Researcher: The target is large ribosomal subunit protein uL23 from Rhodopirellula baltica: MSAIQPPKPVERKIELEPHQILLKPLVTEKGVHRATRNNQYAFQIHRDATKLDVKKAVEHLFDVKVLKVRTQTRKGKARRFKYKIGRTSDWKKAIVSLHEDHRIDFF

The starting nanobody, numbered sequentially along its chain, is: QVQLQESGGGLVQPGGSLRLSCAASGFTISDNDMKWVRQAPEKGLEWVSTIEEDGYDKYYKDSVKGRFTVSRDNAKNTLYLQMNSLKPEDAAQYYCATMLRTHYRTRTYRGQGTQVTVSS

The two are predicted to dock like this:
């Protein structure tokens, strides 16, 4: 810390609520395997969500203890939208590792 | 109140086909990912398929790819699983499932299931 008290944090944009951060679980073959083998859970998350946002949201919504969060940005998919072919928006993925005594059941 | 009701199970020979239905009430299936899971005797629940809320993205357990097709009818609020080329290892109680969230909690819902039996 400097000899001078740090300035107040810069005002942040609107803070996201847990349901706005954690959009849905990714229940696919890889996602189910990851959950079963490694107690790790994949989610689609808000593109502006931080790792801390995700940790808090998962702990709140599932009442579990999160040990680690990893995030990555994923490319959108090609889609037919009425009369044209376009792409869905890019999206953000989180992989969440839980404490060994805690589990999330996607189904 | 949220309810899921599976139907369409029955007895079929190997190689045969069945179409399962899951009627949903208390929520809109097109706003949620929907899943099929199954439970064979002496086994835990096994994920089979997911259809995302947009209706385009569908995922299958590797052992059922090419044989099973998940779909839905939004007007009837009903999820389907078309099962072709059925094998003895597909025999199980089949459930549809979804995860619904509120501002405060996330909860998984599953119906009572429908039995699929495959016999020679």

Modeller: The structures are computed, so every effect on binding is a prediction rather than a measurement.

Researcher: Would you expect Tyr59Val, in CDR2, to loosen this binder's hold on the target?

Modeller: Yes, it is predicted to loosen. The binder's Tyr59 rests against target Thr28 and hydrogen-bonds to target Lys77. Valine is shorter and has no hydroxyl, which may explain the decline, though the mutant cannot be placed reliably.

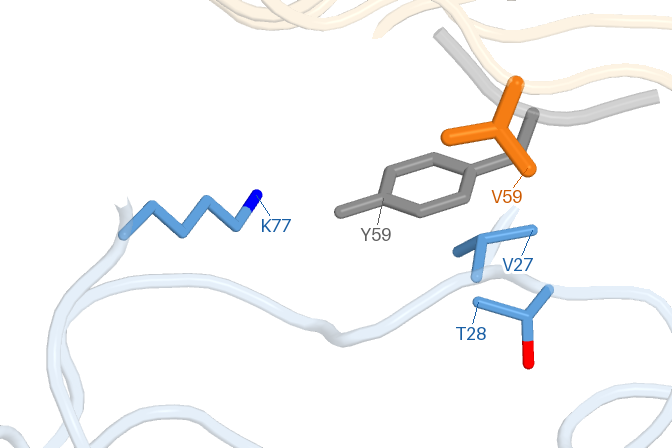
Tyr59Val, with the old side chain gray, the new one orange, and target Val27, Thr28 and Lys77 blue. The close-ups each come from a single predicted structure, whose polar contacts are dashed; the text follows the consensus of the predictions, so the two can differ.

Researcher: I'm tempted to drop Arg101His, in CDR3. Would that mean missing a better binder?

Modeller: No, predicted binding is about the same. Arginine hydrogen-bonds to the target backbone at His19 and Leu23, and histidine at Leu22 and Leu23, apparently a fair exchange. The starting design remains the incumbent.

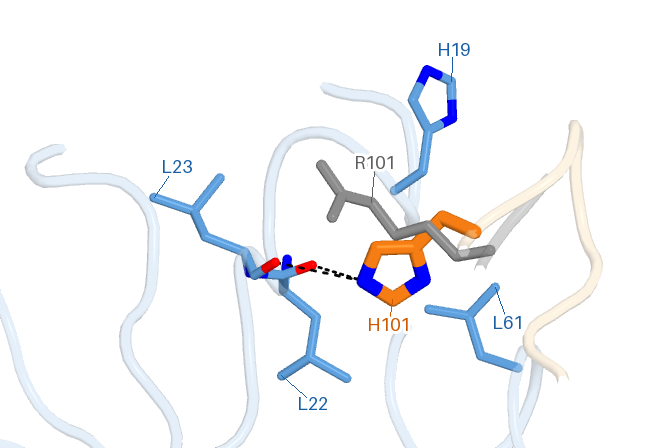
Arg101His beside target His19, Leu22 and Leu23.

Researcher: Is the mutant combining Asp33Gln, Tyr59His and Thr108Trp, one in each CDR, an improvement or a regression?

Modeller: A large predicted regression, with no dependable pose. In the incumbent, Asp33 forms a salt bridge with target Lys24, while Thr108 bonds to the backbone of target Asp105 and touches target Phe107. Lost charge, added bulk or the replacement of Tyr59 could each be responsible.

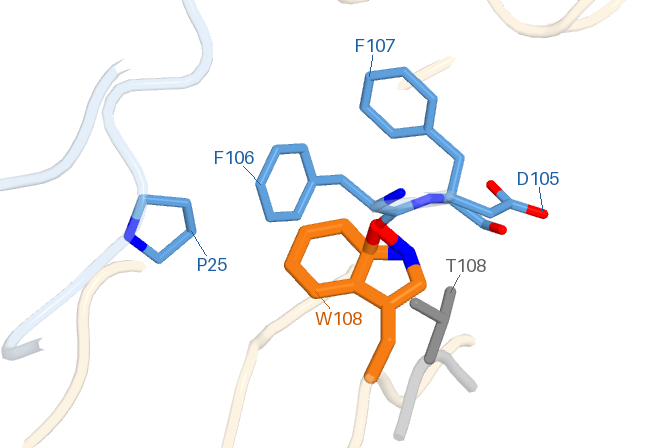
Thr108Trp beside target Asp105, Phe106 and Phe107.

Researcher: Is binding gained or reduced with Thr102Lys, Tyr104His and Thr108Tyr in CDR3?

Modeller: Greatly reduced in the prediction, and the pose is uncertain. Binder positions 102 and 104 only graze the target beforehand. That casts suspicion on another large ring replacing Thr108, but no mutant isolates it.

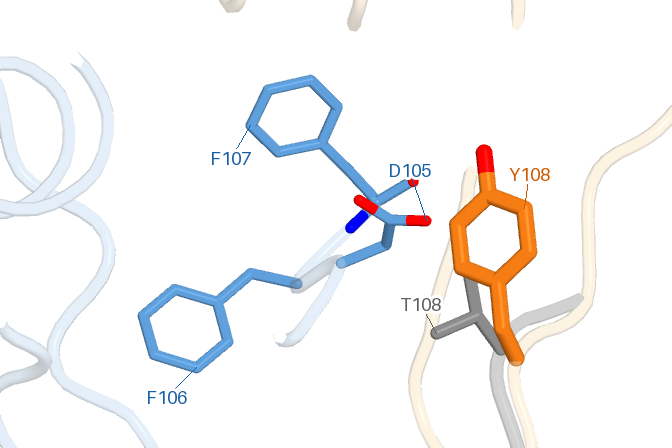
Thr108Tyr, laid onto the earlier design's pose, beside target Asp105, Phe106 and Phe107.

Researcher: Tighter or looser binding after Met99Val in CDR3?

Modeller: Far looser, as modelled. Methionine nestles against the target's hydrophobic Pro25, Phe62 and Phe106. Short, branched valine probably cannot span that patch, although there is no trustworthy pose to confirm it.

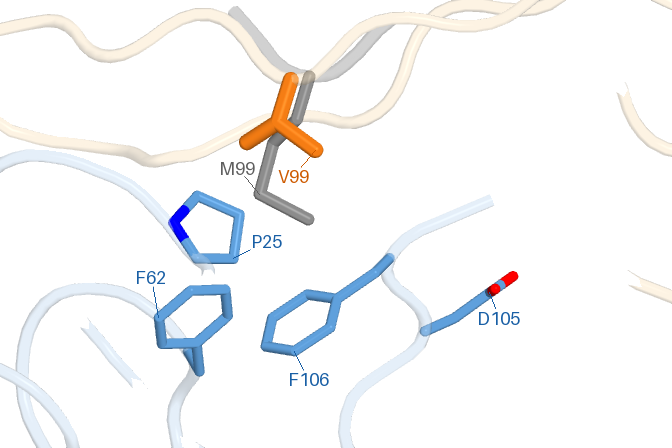
Met99Val beside target Pro25, Phe62 and Phe106.

Researcher: Does Tyr59Gln undermine what the incumbent already does well?

Modeller: Yes, predicted binding weakens. Glutamine can form hydrogen bonds, yet it keeps no lasting contact where tyrosine meets target Thr28 and Lys77. The binder's Thr50 also loses its bond to the backbone of target Val27, and a new salt bridge from binder Lys61 to target Glu29 apparently cannot compensate.

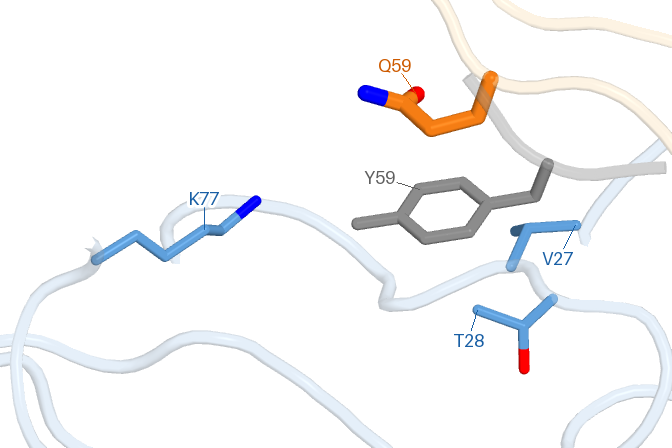
Tyr59Gln beside target Val27, Thr28 and Lys77.

Researcher: Would you expect Lys35Tyr, in CDR1, to loosen the hold?

Modeller: No, the predicted hold is far tighter, and this becomes the incumbent. Lysine touches target Val27, while tyrosine also reaches target Phe107. An aromatic ring plausibly suits those nonpolar neighbours. Meanwhile, the binder's Thr108 shifts its hydrogen bond along the target backbone from Asp105 to Phe106.

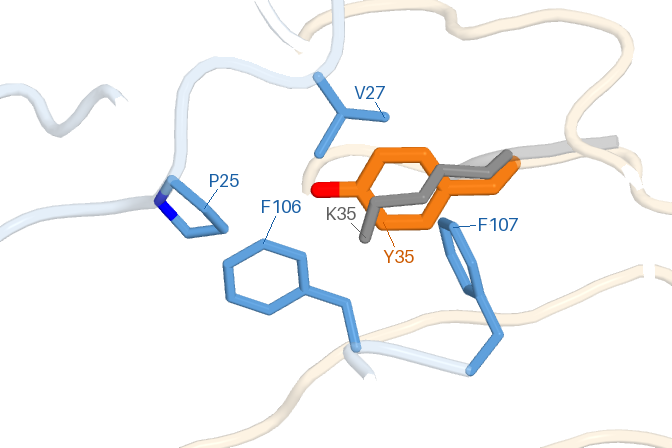
Lys35Tyr beside target Val27, Phe106 and Phe107.

Researcher: If I drop Met99Leu from the panel, am I missing a better binder?

Modeller: No, it is expected to bind about the same, so methionine stays. Leucine keeps target Pro25 but gives up target Phe106 and Phe107. Its greater reach than valine may help, though the contacts don't explain why those losses cost so little.

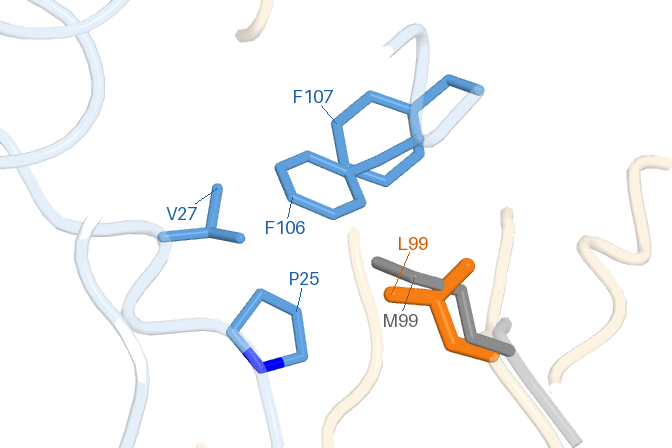
Met99Leu beside target Pro25, Phe106 and Phe107.

Researcher: Is Tyr35Leu an improvement or a regression over the incumbent?

Modeller: A large regression in computed binding. Leucine touches target Val27 and Phe107 just as tyrosine does, so the contacts don't account for it. Hydrophobicity alone seems insufficient here.

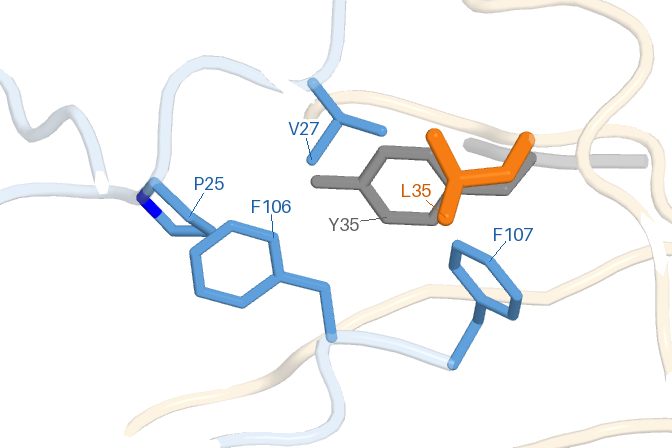
Tyr35Leu beside target Val27 and Phe107.

Researcher: Is binding gained or reduced with Tyr59Phe, Arg101Tyr and Tyr104Val?

Modeller: Neither; the prediction is about level, and the incumbent stays. Phe59 keeps target Thr28 but lacks the hydroxyl that bonds to target Lys77. Tyr101 trades bonds to the target backbone for packing against its Leu22, Lys24 and Pro25, and Val104's backbone gains a bond to target His60. Gains and losses may cancel.

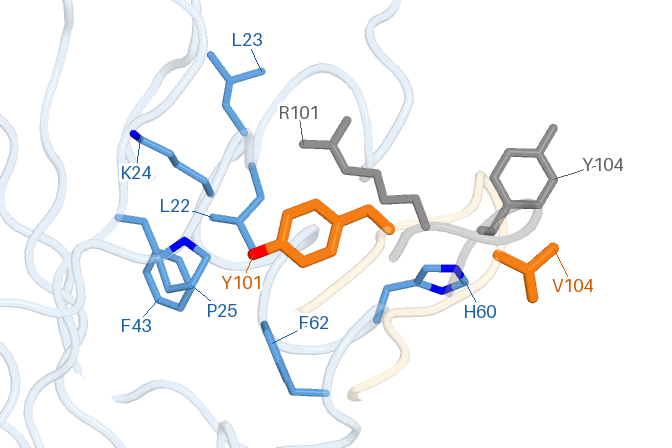
Arg101Tyr and Tyr104Val beside target Leu22, Lys24, Pro25 and His60.

Researcher: Tighter or looser after Thr106Met in CDR3?

Modeller: Tighter, by prediction, making this the incumbent. Threonine has no consistent partner in the preceding design, whereas methionine reaches target Leu22, Lys24, Leu61 and Phe62. Its long, flexible side chain seems to fill an underused, largely hydrophobic patch. The binder's Glu53 also regains a salt bridge with target Lys24.

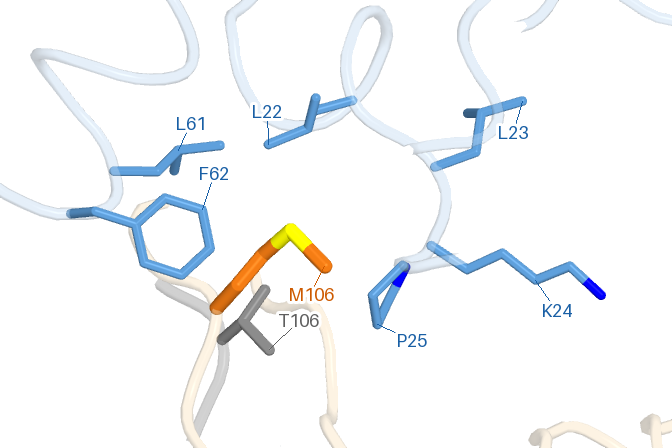
Thr106Met beside target Leu22, Lys24, Leu61 and Phe62.

Researcher: Do Asp57Gln, Tyr59Asn and Met106Glu together undermine the incumbent?

Modeller: Yes, modelled binding falls sharply. In CDR2, Gln57 forfeits aspartate's salt bridges to target Lys77 and Arg79, and Asn59 only brushes target Thr28. Glu106 still meets target Leu61 and Phe62, but brings a charge to that oily surface. Any of these could contribute.

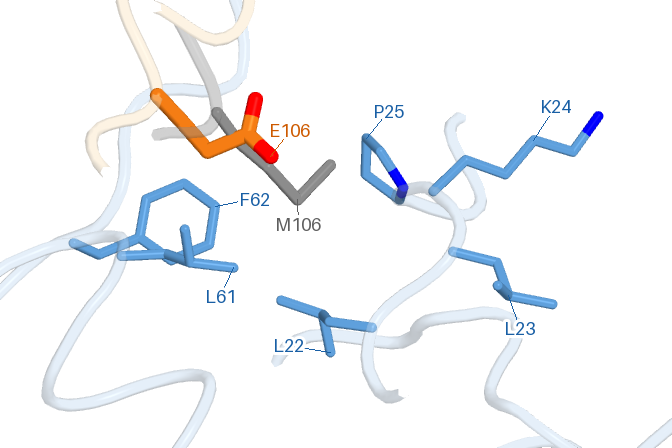
Met106Glu beside target Leu22, Leu61 and Phe62.

Researcher: I'm tempted to drop the mutant with Tyr35Lys, Arg101His and Arg105Lys. Would I miss a better binder?

Modeller: Yes, keep it; predicted binding improves, and it becomes the incumbent. In CDR3, Arg105 only skims target Leu61, whereas Lys105 lies against it, bonds to the backbone of target His60 and forms a salt bridge with target Asp63. His101 bonds to the backbone of target Leu22, replacing arginine's bonds to target His19 and Leu23.

The restored Lys35 now reaches target Phe107 and the backbone of target Phe106, perhaps offsetting the loss of tyrosine. No single substitution can take the credit.

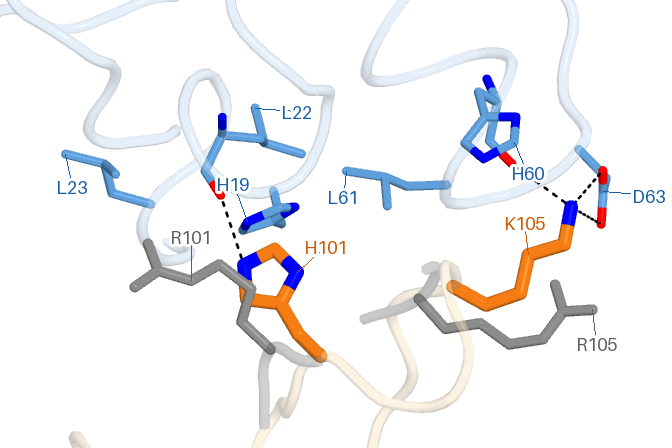
Arg101His and Arg105Lys beside target His19, Leu22, His60, Leu61 and Asp63.

Researcher: Would you expect Met99Tyr to loosen the hold?

Modeller: Yes, it loosens in the prediction. Tyrosine retains target Pro25 and Phe62 but loses target Phe106, and the binder's backbone bonds to target Glu29 and His60 disappear. The rigid ring may fit less readily than methionine and shift the binder.

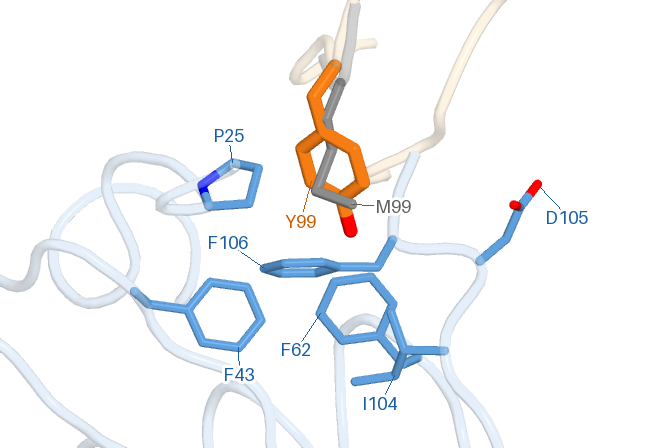
Met99Tyr beside target Pro25, Phe62 and Phe106.

Researcher: Is Tyr56Asn, in CDR2, an improvement or a regression?

Modeller: Neither; it is predicted to perform on par and is not carried forward. Tyrosine leans on target Arg79 and asparagine scarcely reaches it, suggesting that this packing adds little.

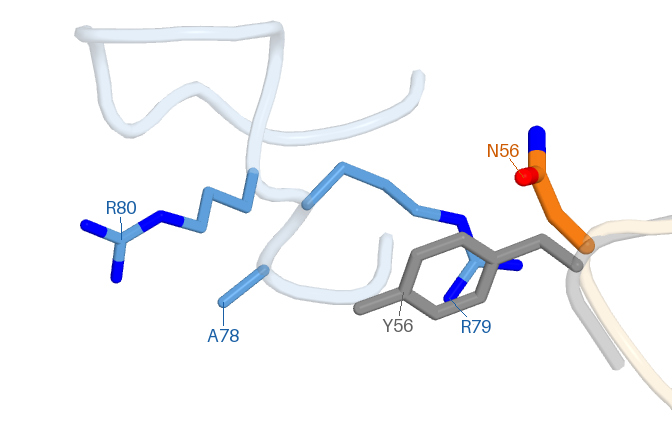
Tyr56Asn beside target Ala78, Arg79 and Arg80.

Researcher: Is binding gained or reduced with Asp54Leu in the same loop?

Modeller: Neither; computed binding is essentially unchanged, and aspartate stays. In the incumbent it only grazes target Arg79, and leucine finds no regular partner, so there is probably little to lose.

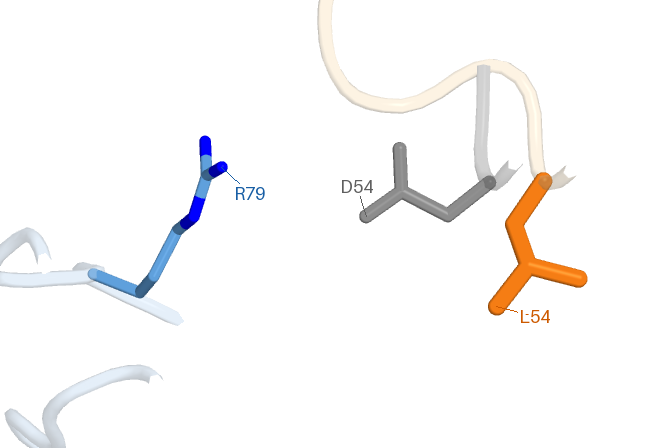
Asp54Leu beside target Arg79.

Researcher: Tighter or looser after Glu52Tyr, Tyr59Leu and Thr108Arg?

Modeller: Much looser, as predicted. In CDR2, Tyr52 gives up glutamate's salt bridges to target Lys24 and Lys77. Leu59 keeps target Thr28 but cannot bond to target Lys77, which also loses its bridge to binder Asp57. Arg108 touches target Phe107 instead of bonding to the backbone of target Asp105. The disrupted polar network is a plausible cause, but the effects cannot be separated.

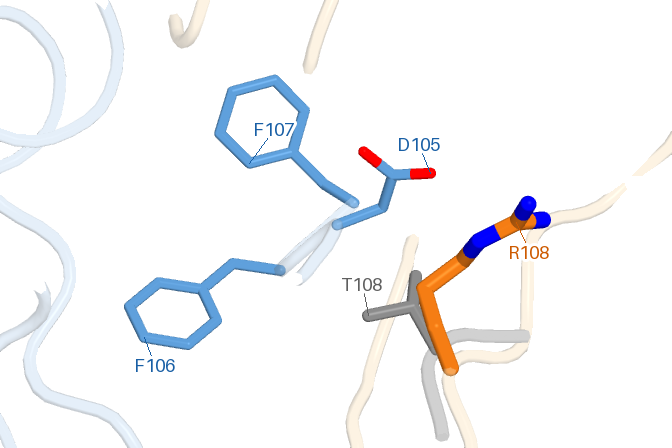
Thr108Arg beside target Asp105, Phe106 and Phe107.

Researcher: Does Thr50Ile, in CDR2, undermine what the incumbent does well?

Modeller: Yes, severely, according to the prediction. Threonine's hydroxyl bonds to the backbone of target Val27, while isoleucine can only rest against that residue. The binder's Trp47 and Tyr59 also lose their packing against target Val27 and Thr28, respectively, so the small polar side chain may help seat this whole region.

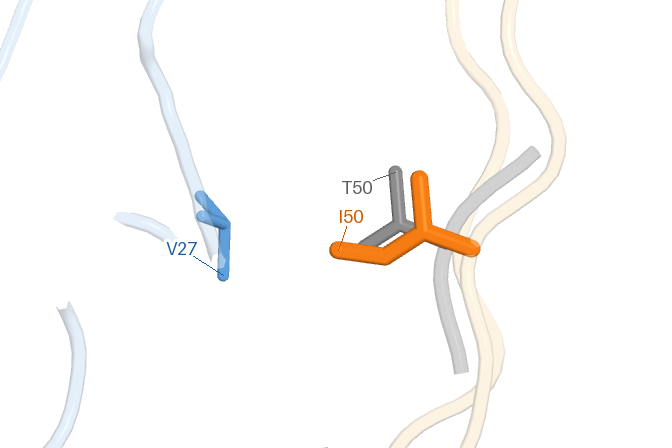
Thr50Ile beside target Val27.

Researcher: Which design comes out best overall?

Modeller: The one carrying Arg101His, Arg105Lys and Thr106Met, with position 35 back at lysine. Its interface is confidently modelled, and it is predicted to bind far better than the start: QVQLQESGGGLVQPGGSLRLSCAASGFTISDNDMKWVRQAPEKGLEWVSTIEEDGYDKYYKDSVKGRFTVSRDNAKNTLYLQMNSLKPEDAAQYYCATMLHTHYKMRTYRGQGTQVTVSS

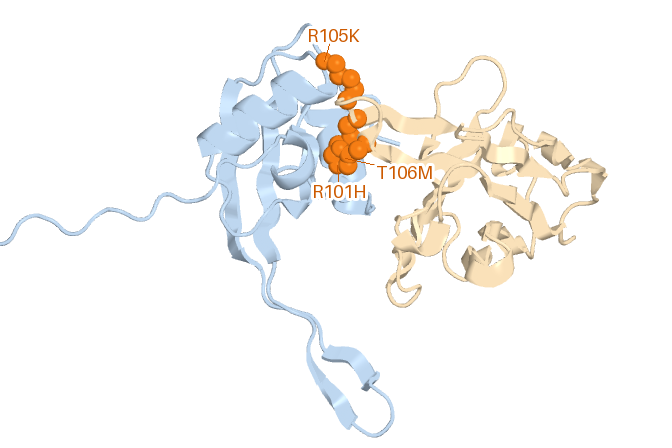
The whole final complex, with the target pale blue, the binder pale orange and side chains that differ from the start as orange spheres.

Researcher: What does this target want from a binder?

Modeller: The predictions favor flexible hydrophobic side chains against the target's Leu22, Pro25, Leu61 and Phe62: methionine at binder position 106, and methionine or leucine at 99. They favor threonine at 50 to bond to the target backbone, and tyrosine at 59, with phenylalanine tolerated in one combination. Position 35 seems to depend on context: tyrosine far outperforms lysine and leucine as a single substitution, yet the best design has lysine alongside His101 and Lys105.

That design also sets acidic residues at 33, 52, 53 and 57 against the target's Lys24, Lys77 and Arg79, points Lys105 at target Asp63, and lays framework Trp47 across target Val27, Val32 and Phe107, though none of these is tested alone. Binder positions 54 and 56 appear more forgiving.

The predictions argue against valine or tyrosine at 99, isoleucine at 50, leucine at 35, and valine or glutamine at 59. Less certainly, since the evidence comes from combined substitutions, they disfavor bulky residues at 108, glutamate at 106 and removing the acids at 33, 52 or 57.